# Designing a minibinder against a PTS sugar transporter subunit IIA

The target was a PTS sugar transporter subunit IIA from Acidobacteriota, and the binder was a 64-residue miniprotein.

Target sequence: MNGNGLETRLSRILDAECVRLGFRAATPDDAVERLLGPVLIREGFPPEAAASALEAIRNRERAGSTIVGNVALPHARVAGLKRIVASIGLNAEGVFESGPLATRVVLTFASPERATVEHLRFLAQVAQIFRADDVVPALLAAAGSGPGEVLEVLRARERA

Starting binder: SKTKLFVFPPAKNPADEEARYERLREWARENGFSDEAVDRFRKEFPDVSGLPVDEEFIKEVLAQ

Modelled complex:
């Protein structure tokens, strides 16, 4: 393999359209739909396939939520994807109306069904970034300057 | 049909890291995987502390 497989770097997977500032959702399930639904449509998913992908994420979250450093990380492998897709929502005043009220960042992602190693690499990278106590404050501060600055904070904290 | 998770214990120091991977080795042996497969997993994924990971994902990696 020449290394031109799936992209697993968070700052390369997220783009400015997938950074939602001032984000607020009713529940974690609502957040997944609102953050990742548009991304799946952009990836060319028919509505039925997008709904199935969102349900796969919700079902995975019911087995056990992934939370690192007070960041919610809803995720699953889903059929039909050709690459890892992600979206992030941020709000200094909290991202959920119901559920974990202290959560100020939600990053949701989905991976191709056969990309197990790439999925785990991405999950581990995200966990490494958000384990630092100062990353959420830095992201919220950067949000005042726009989505590009949020992406730069994430890029600066990725492993070389 | 229902997703099962292996939860990697959090690590605060190197001794916790060893205990975390000893837990994975025990689980892997019960599922028919070698210590060498777990060592490869540990080398590739050193930063899984505290994560709940699908058991099926771990088995797929260990089987390689």
């Amino acid at each position: 393999m020449n290394g031109n497989g799936l992209e697993t770097r968070l700052s390369r997977i997220l783009d400015a359209e997938c950074v939602r500032l001032g984000f607020r959702a009713a529940t974690p399930d609502d957040a997944v739909e609102r953050l990742l639904g548009p991304v799946l449509i952009r990836e060319g998913f028919p509505p039925e396939a997008a709904a199935s992908a969102l349900e796969a994420i919700r079902n995975r979250e019911r087995a056990g939520s992934t939370i690192v450093g007070n960041v919610a990380l809803p995720h699953a492998r889903v059929a039909g994807l050709k690459r890892i897709v992600a979206s992030i929502g941020l709000n200094a005043e909290g991202v959920f109306e119901s559920g974990p009220l202290a959560t100020r960042v939600v990053l949701t992602f989905a991976s191709p069904e056969r990309a197990t190693v790439e999925h785990l690499r991405f999950l581990a990278q995200v966990a490494q970034i958000f384990r630092a106590d100062d990353v959420v404050p830095a992201l919220l501060a950067a949000a005042g300057s726009g989505p590009g600055e949020v992406l730069e904070v994430l890029r600066a904290r990725e492993r070389a | 049909s229902k997703t099962k998770l292996f939860v990697f214990p959090p690590a605060k120091n190197p001794a916790d890291e060893e205990a975390r991977y000893e837990r994975l080795r025990e689980w892997a042996r019960e599922n028919g995987f070698s210590d060498e497969a777990v060592d490869r997993f540990r080398k590739e994924f050193p930063d899984v502390s505290g994560l709940p990971v699908d058991e099926e994902f771990i088995k797929e990696v260990l089987a390689q």

The site centered on the target helix running from Thr116 to Arg131, where hydrophobic residues such as Leu120 and Leu123 lay among arginines. It also took in target Arg77 and the stretch from Asn59 to Val68.

All structures and binding outcomes here came from computation, and none were measured. Each variant was compared with its parent, the best design up to that point, and every mutation was in the binder.

## 1. Pro52Leu and Val53Gly

In the binder's second strand, Pro52 lay against target Thr66 and hydrogen-bonded through the backbone to target Arg60, while Val53 touched target Leu120. The mutations were predicted to compromise affinity severely, and no reliable pose emerged. Glycine removes a hydrophobic side chain and can loosen a strand, but losing the rigid proline may also have mattered.

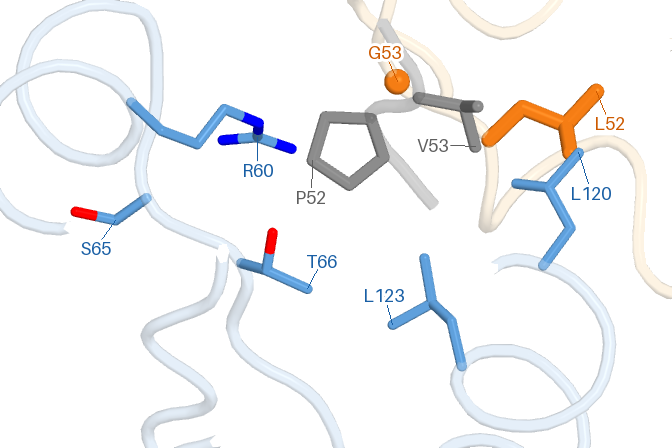
Pro52Leu and Val53Gly are overlaid on the parent's pose near target Arg60, Thr66 and Leu120, with old side chains gray, new ones orange and target residues blue. Dashes in these pictures mark polar contacts in a single prediction; the description keeps to bonds found in a majority of the models.

## 2. Gln64Ile

The binder's C-terminal Gln64 only grazed target Val117. Modeling suggested that, upon Gln64Ile, the binder lost much of its affinity. It could not be placed with confidence, a result that so marginal a contact did not explain.

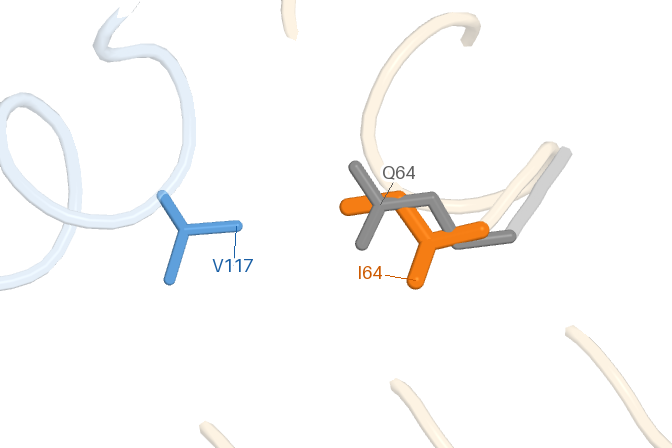
Gln64Ile is shown beside target Val117.

## 3. Ser49Asp and Val53Ile

Loop residue Ser49 made a backbone hydrogen bond to target Arg131, and Val53 rested on target Leu120. The modeled complex suggested that the pair tightened binding. Asp49 kept the bond and also packed against Arg131, while Ile53 stayed on Leu120. A negative charge beside arginine and a larger hydrophobic group beside leucine could each have helped. Both were carried forward.

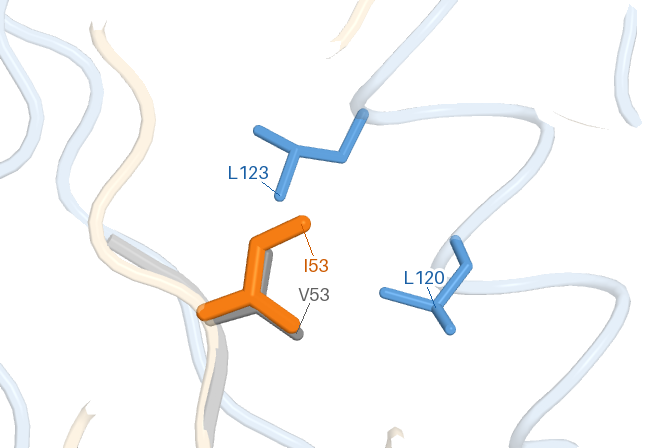
Val53Ile is shown with target Leu120 and Leu123.

## 4. Asp47Glu and Pro52Asp

Loop residue Asp47 now touched target Ala124 and Gln128 and formed a salt bridge with target Arg159. Pro52 still met target Arg60 and Thr66. These mutations sharply compromised predicted affinity.

Glu47 gained a backbone bond to target Arg131 but lost the salt bridge, and Asp52 kept only the bond to Arg60. Binder Thr3 and Leu51 also came away from target Ala63 and Ala127, respectively. The longer acid may have fitted poorly, though its effect could not be separated from that of Asp52.

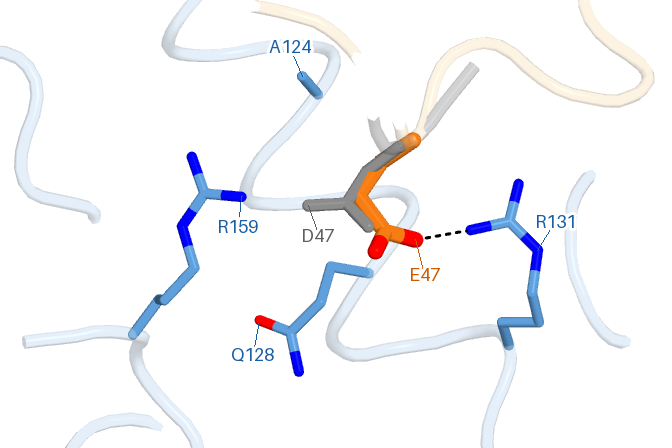
Asp47Glu is shown among target Ala124, Gln128, Arg131 and Arg159.

## 5. Leu5Tyr and Phe41Leu

Leu5, in the first strand, sat against target Arg60, Ala63 and Gly64, while Phe41, in the second helix, brushed target Leu120. Modeling suggested that the binder lost affinity heavily, leaving no dependable pose. Tyrosine may have fitted badly so close to the target backbone, or shrinking Phe41 may have disturbed the binder's own packing.

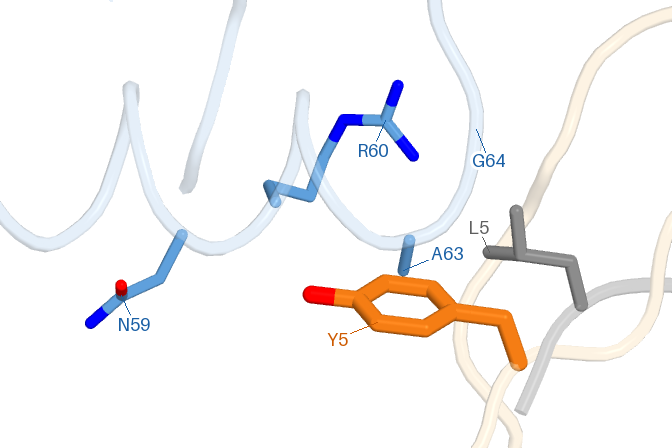
Leu5Tyr is shown against target Asn59, Arg60, Ala63 and Gly64.

## 6. Leu5Asp and Val48Ile

Leu5 covered the same patch, and loop residue Val48 had little contact with target Arg131. The prediction was for far looser binding, with no convincing placement. Burying a charge against target Ala63 and Gly64 would probably be costly even with Arg60 nearby, although Ile48 may have contributed.

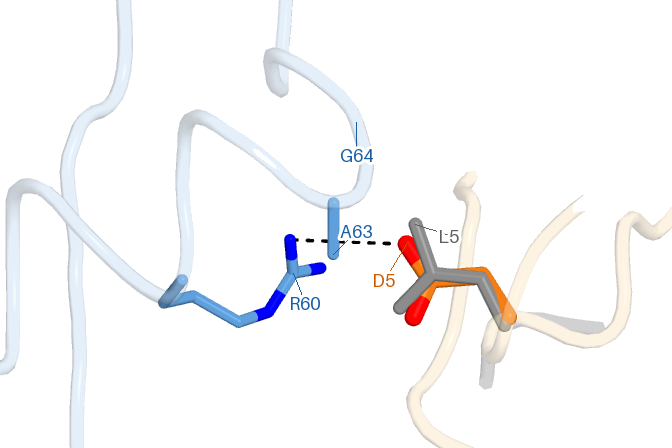
Leu5Asp is shown near target Arg60, Ala63 and Gly64.

## 7. Leu51His

Leu51, in the second strand, packed against target Leu123 and Ala127. This mutation alone was predicted to compromise affinity severely, and the pose became uncertain. The likely reason was that this nonpolar surface offered histidine's ring nitrogens little to replace their hydrogen bonds with water.

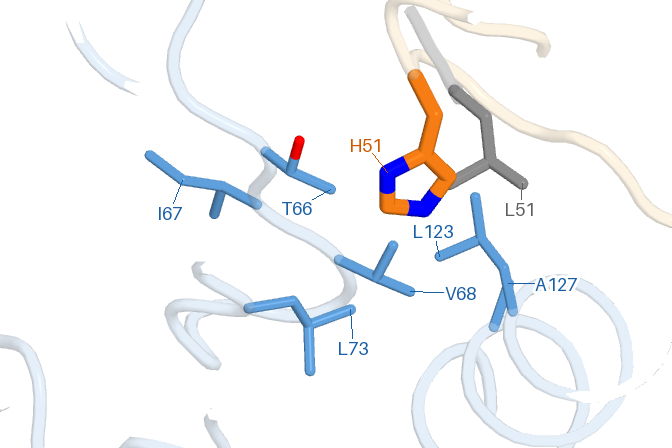
Leu51His is shown among target Val68, Leu73, Leu123 and Ala127.

## 8. Phe41Ile and Phe45His

Phe41 was at the edge of target Leu120, while loop residue Phe45 lay on Leu120 and target Arg121. Modeling suggested that the binder lost much of its affinity, and no trustworthy complex resulted. Histidine probably made a poorer cover for leucine, but the branched Ile41 could also have unsettled its helix.

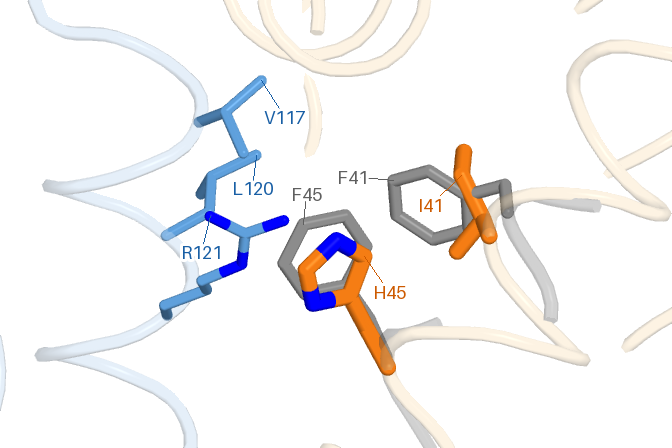
Phe41Ile and Phe45His are overlaid on the parent's pose near target Val117, Leu120 and Arg121.

## 9. Asp49Gly and Ile53Val

Asp49 engaged target Arg131, and Ile53 rested on target Leu120. The modeled complex suggested that these mutations loosened binding. Gly49 kept only the backbone bond, Val53 scarcely reached Leu120, and binder Leu51 left target Ala127. Binder Asp47 gained a salt bridge to Arg131, and binder Val48 gained contacts with target Leu123 and Ala124, apparently without making up the loss. This agreed with variant 3, again without separating the positions.

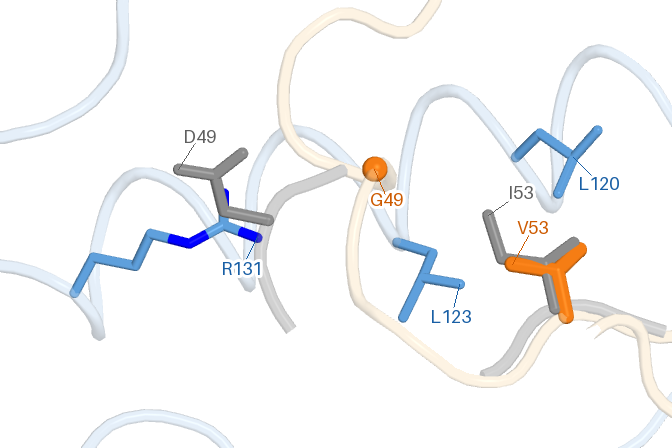
Asp49Gly and Ile53Val are shown with target Leu120, Leu123 and Arg131.

## 10. Phe57Met

Phe57, in the third helix, lay against target Arg77, Thr116, His119 and Leu120. The mutation boosted predicted affinity. Met57 kept the same partners, while binder Val48 gained contact with target Ala124 and binder Glu60 stopped packing against Thr116. A long, flexible side chain may have followed this partly polar surface better than a rigid ring. Met57 joined the parent.

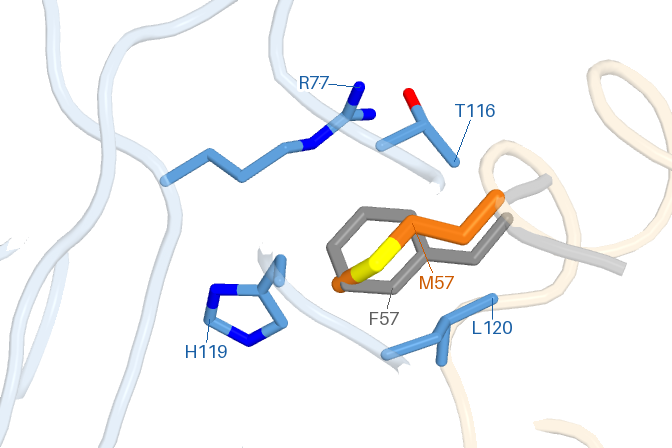
Phe57Met is shown among target Arg77, Thr116, His119 and Leu120.

## 11. Val7Pro and Met57Leu

Val7, in the first strand, had no consistent target contact, whereas Met57 spanned the patch just described. Modeling suggested that the binder lost affinity. Leu57 touched target Thr116 and Leu120 but no longer reached Arg77 or His119, and several neighboring contacts shifted. Leucine was probably too short, although Pro7, which also stayed clear of the target, could have distorted its strand.

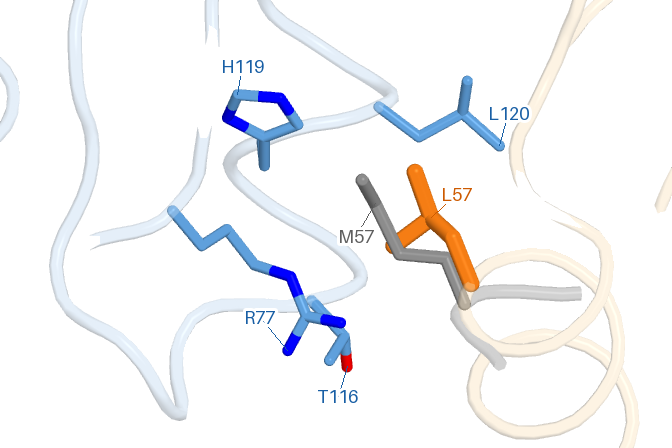
Met57Leu is shown with target Arg77, Thr116, His119 and Leu120.

## 12. Val48Met and Gln64Trp

Val48 now packed against target Leu123 and Ala124, and Gln64 skimmed target Val117. The modeled complex suggested that the pair greatly loosened binding. The binder took a different pose, with Trp64 on target Thr66, Val68, Leu73, Leu123 and Ala127, and Met48 just brushing target Thr116 and Leu120. Tryptophan may have competed for the surface that binder Leu51 had occupied, so its new contacts came at the expense of the original arrangement.

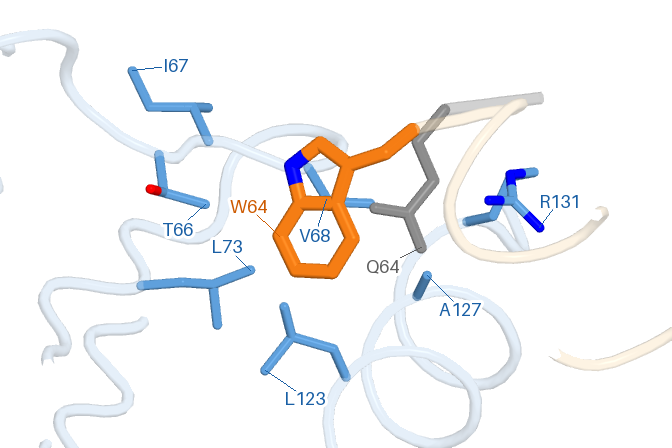
Gln64Trp is shown near target Thr66, Val68, Leu73, Leu123 and Ala127, with the parent overlaid on the new pose.

## 13. Phe45Met

In this parent, Phe45 covered target Val117, Leu120 and Arg121. The mutation compromised predicted affinity. Met45 retained the hydrophobic partners but lost Arg121, and binder Glu44 lost its salt bridge to that arginine. The flat phenyl ring had probably helped hold Arg121 in position.

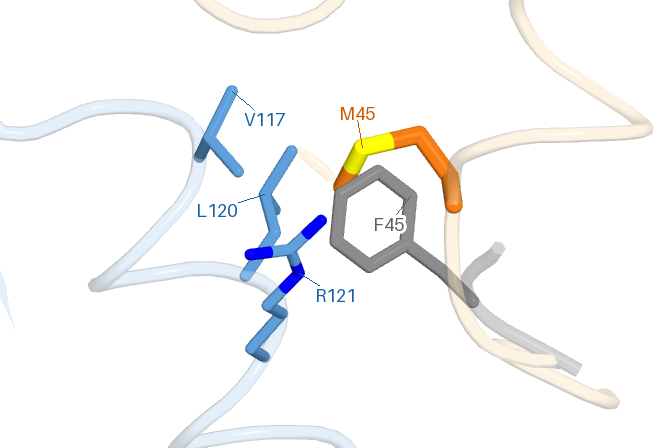
Phe45Met is shown against target Val117, Leu120 and Arg121.

## 14. Leu5Phe and Met57Phe

Leu5 touched target Arg60, Ala63 and Gly64, and Met57 touched target Arg77, Thr116, His119 and Leu120. Modeling suggested that the binder lost a great deal of affinity. Phe5 kept leucine's partners, but Phe57 missed Leu120, and among other shifts binder Pro52 lost its backbone bond to Arg60. Undoing variant 10 presumably accounted for part of the drop, and Phe5 may have added to it by displacing the neighboring strand.

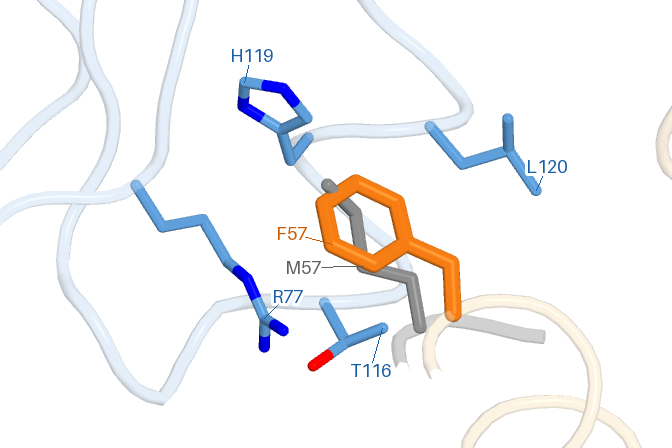
Met57Phe is shown among target Arg77, Thr116, His119 and Leu120.

## 15. Thr3Ile and Pro52Ser

Thr3, in the N-terminal loop, now only grazed target Arg60 and Ala63, while Pro52 met Arg60 and target Thr66. The modeled complex suggested that the pair tightened binding.

Ile3 packed against target Asn59, Arg60 and Ala63. Ser52 kept the backbone bond to Arg60 but gave up Thr66, and binder Asp47 and Val48 left target Ala124. Added hydrophobic coverage by Ile3 was a plausible cause, though neither mutation was tried alone. Both were carried forward.

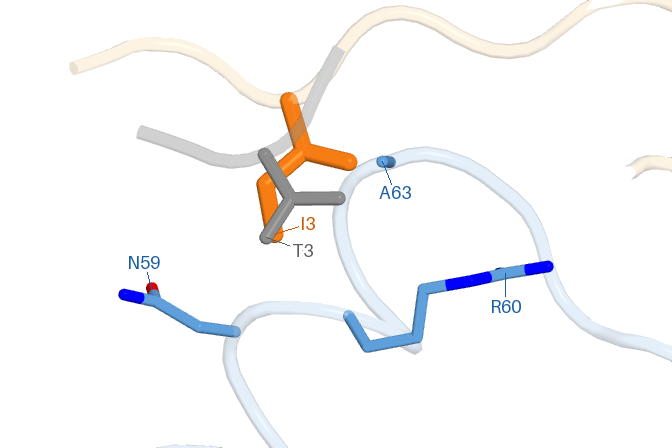
Thr3Ile is shown against target Asn59, Arg60 and Ala63.

## 16. Leu5Met and Asp54Leu

Leu5 still lay on target Arg60, Ala63 and Gly64, and Asp54, in the second strand, formed a salt bridge with Arg60. These mutations were predicted to compromise affinity severely, and no reliable pose remained. Leucine could not replace the charge pairing, and methionine may have matched the patch less well.

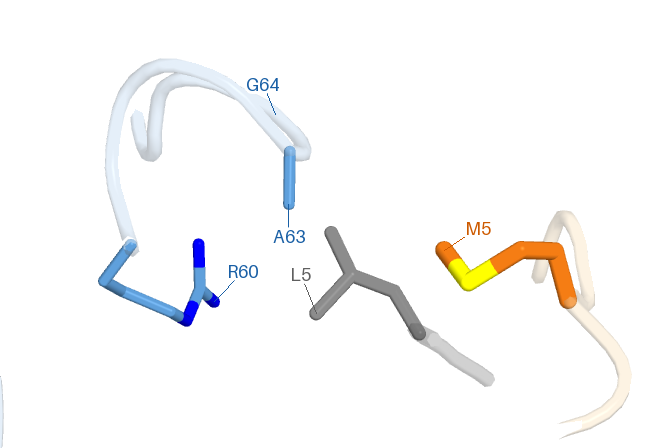
Leu5Met is overlaid on the parent's pose near target Arg60, Ala63 and Gly64.

## The best design and what the target wants

Variant 15 was the best overall, carrying Thr3Ile, Ser49Asp, Pro52Ser, Val53Ile and Phe57Met. It was predicted to bind far better than the starting design, with a confidently modeled interface.

Final binder: SKIKLFVFPPAKNPADEEARYERLREWARENGFSDEAVDRFRKEFPDVDGLSIDEEMIKEVLAQ

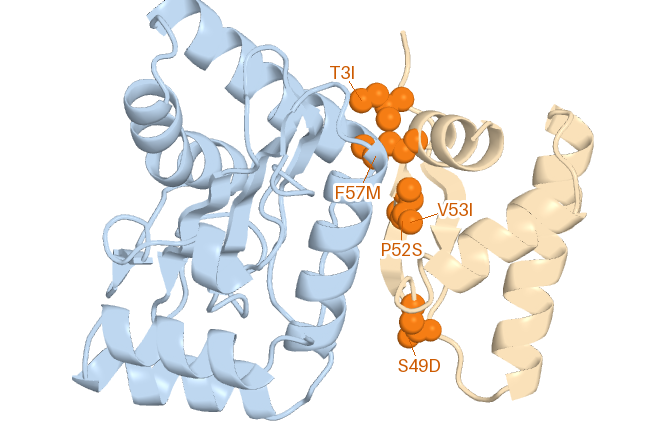
The final complex is shown with the target pale blue, the binder pale orange and the side chains that differ from the start as orange spheres.

The predictions favored hydrophobic side chains of particular shapes along the target's central helix. Single mutations gave the clearest evidence, supporting binder Leu51 on target Leu123 and Ala127, an aromatic Phe45 against target Arg121, and a flexible Met57 reaching from target Arg77 to Leu120. Paired mutations supported binder Ile53 on Leu120, and Ile3 and Leu5 around target Ala63. Position 52 kept its backbone bond to target Arg60 with serine, so proline was dispensable.

Around this core, the favored model paired binder acids with target arginines: Glu44 with Arg121, Asp47 with Arg159, Asp49 with Arg131, Asp54 with Arg60, and Glu60 with Arg77.

The predictions argued against histidine on the hydrophobic patches, removing those acids, and bulky hydrophobic residues at binder position 64. Every variant that replaced binder Leu5 or Phe41 also fared much worse, though always with a second mutation, so both are best kept.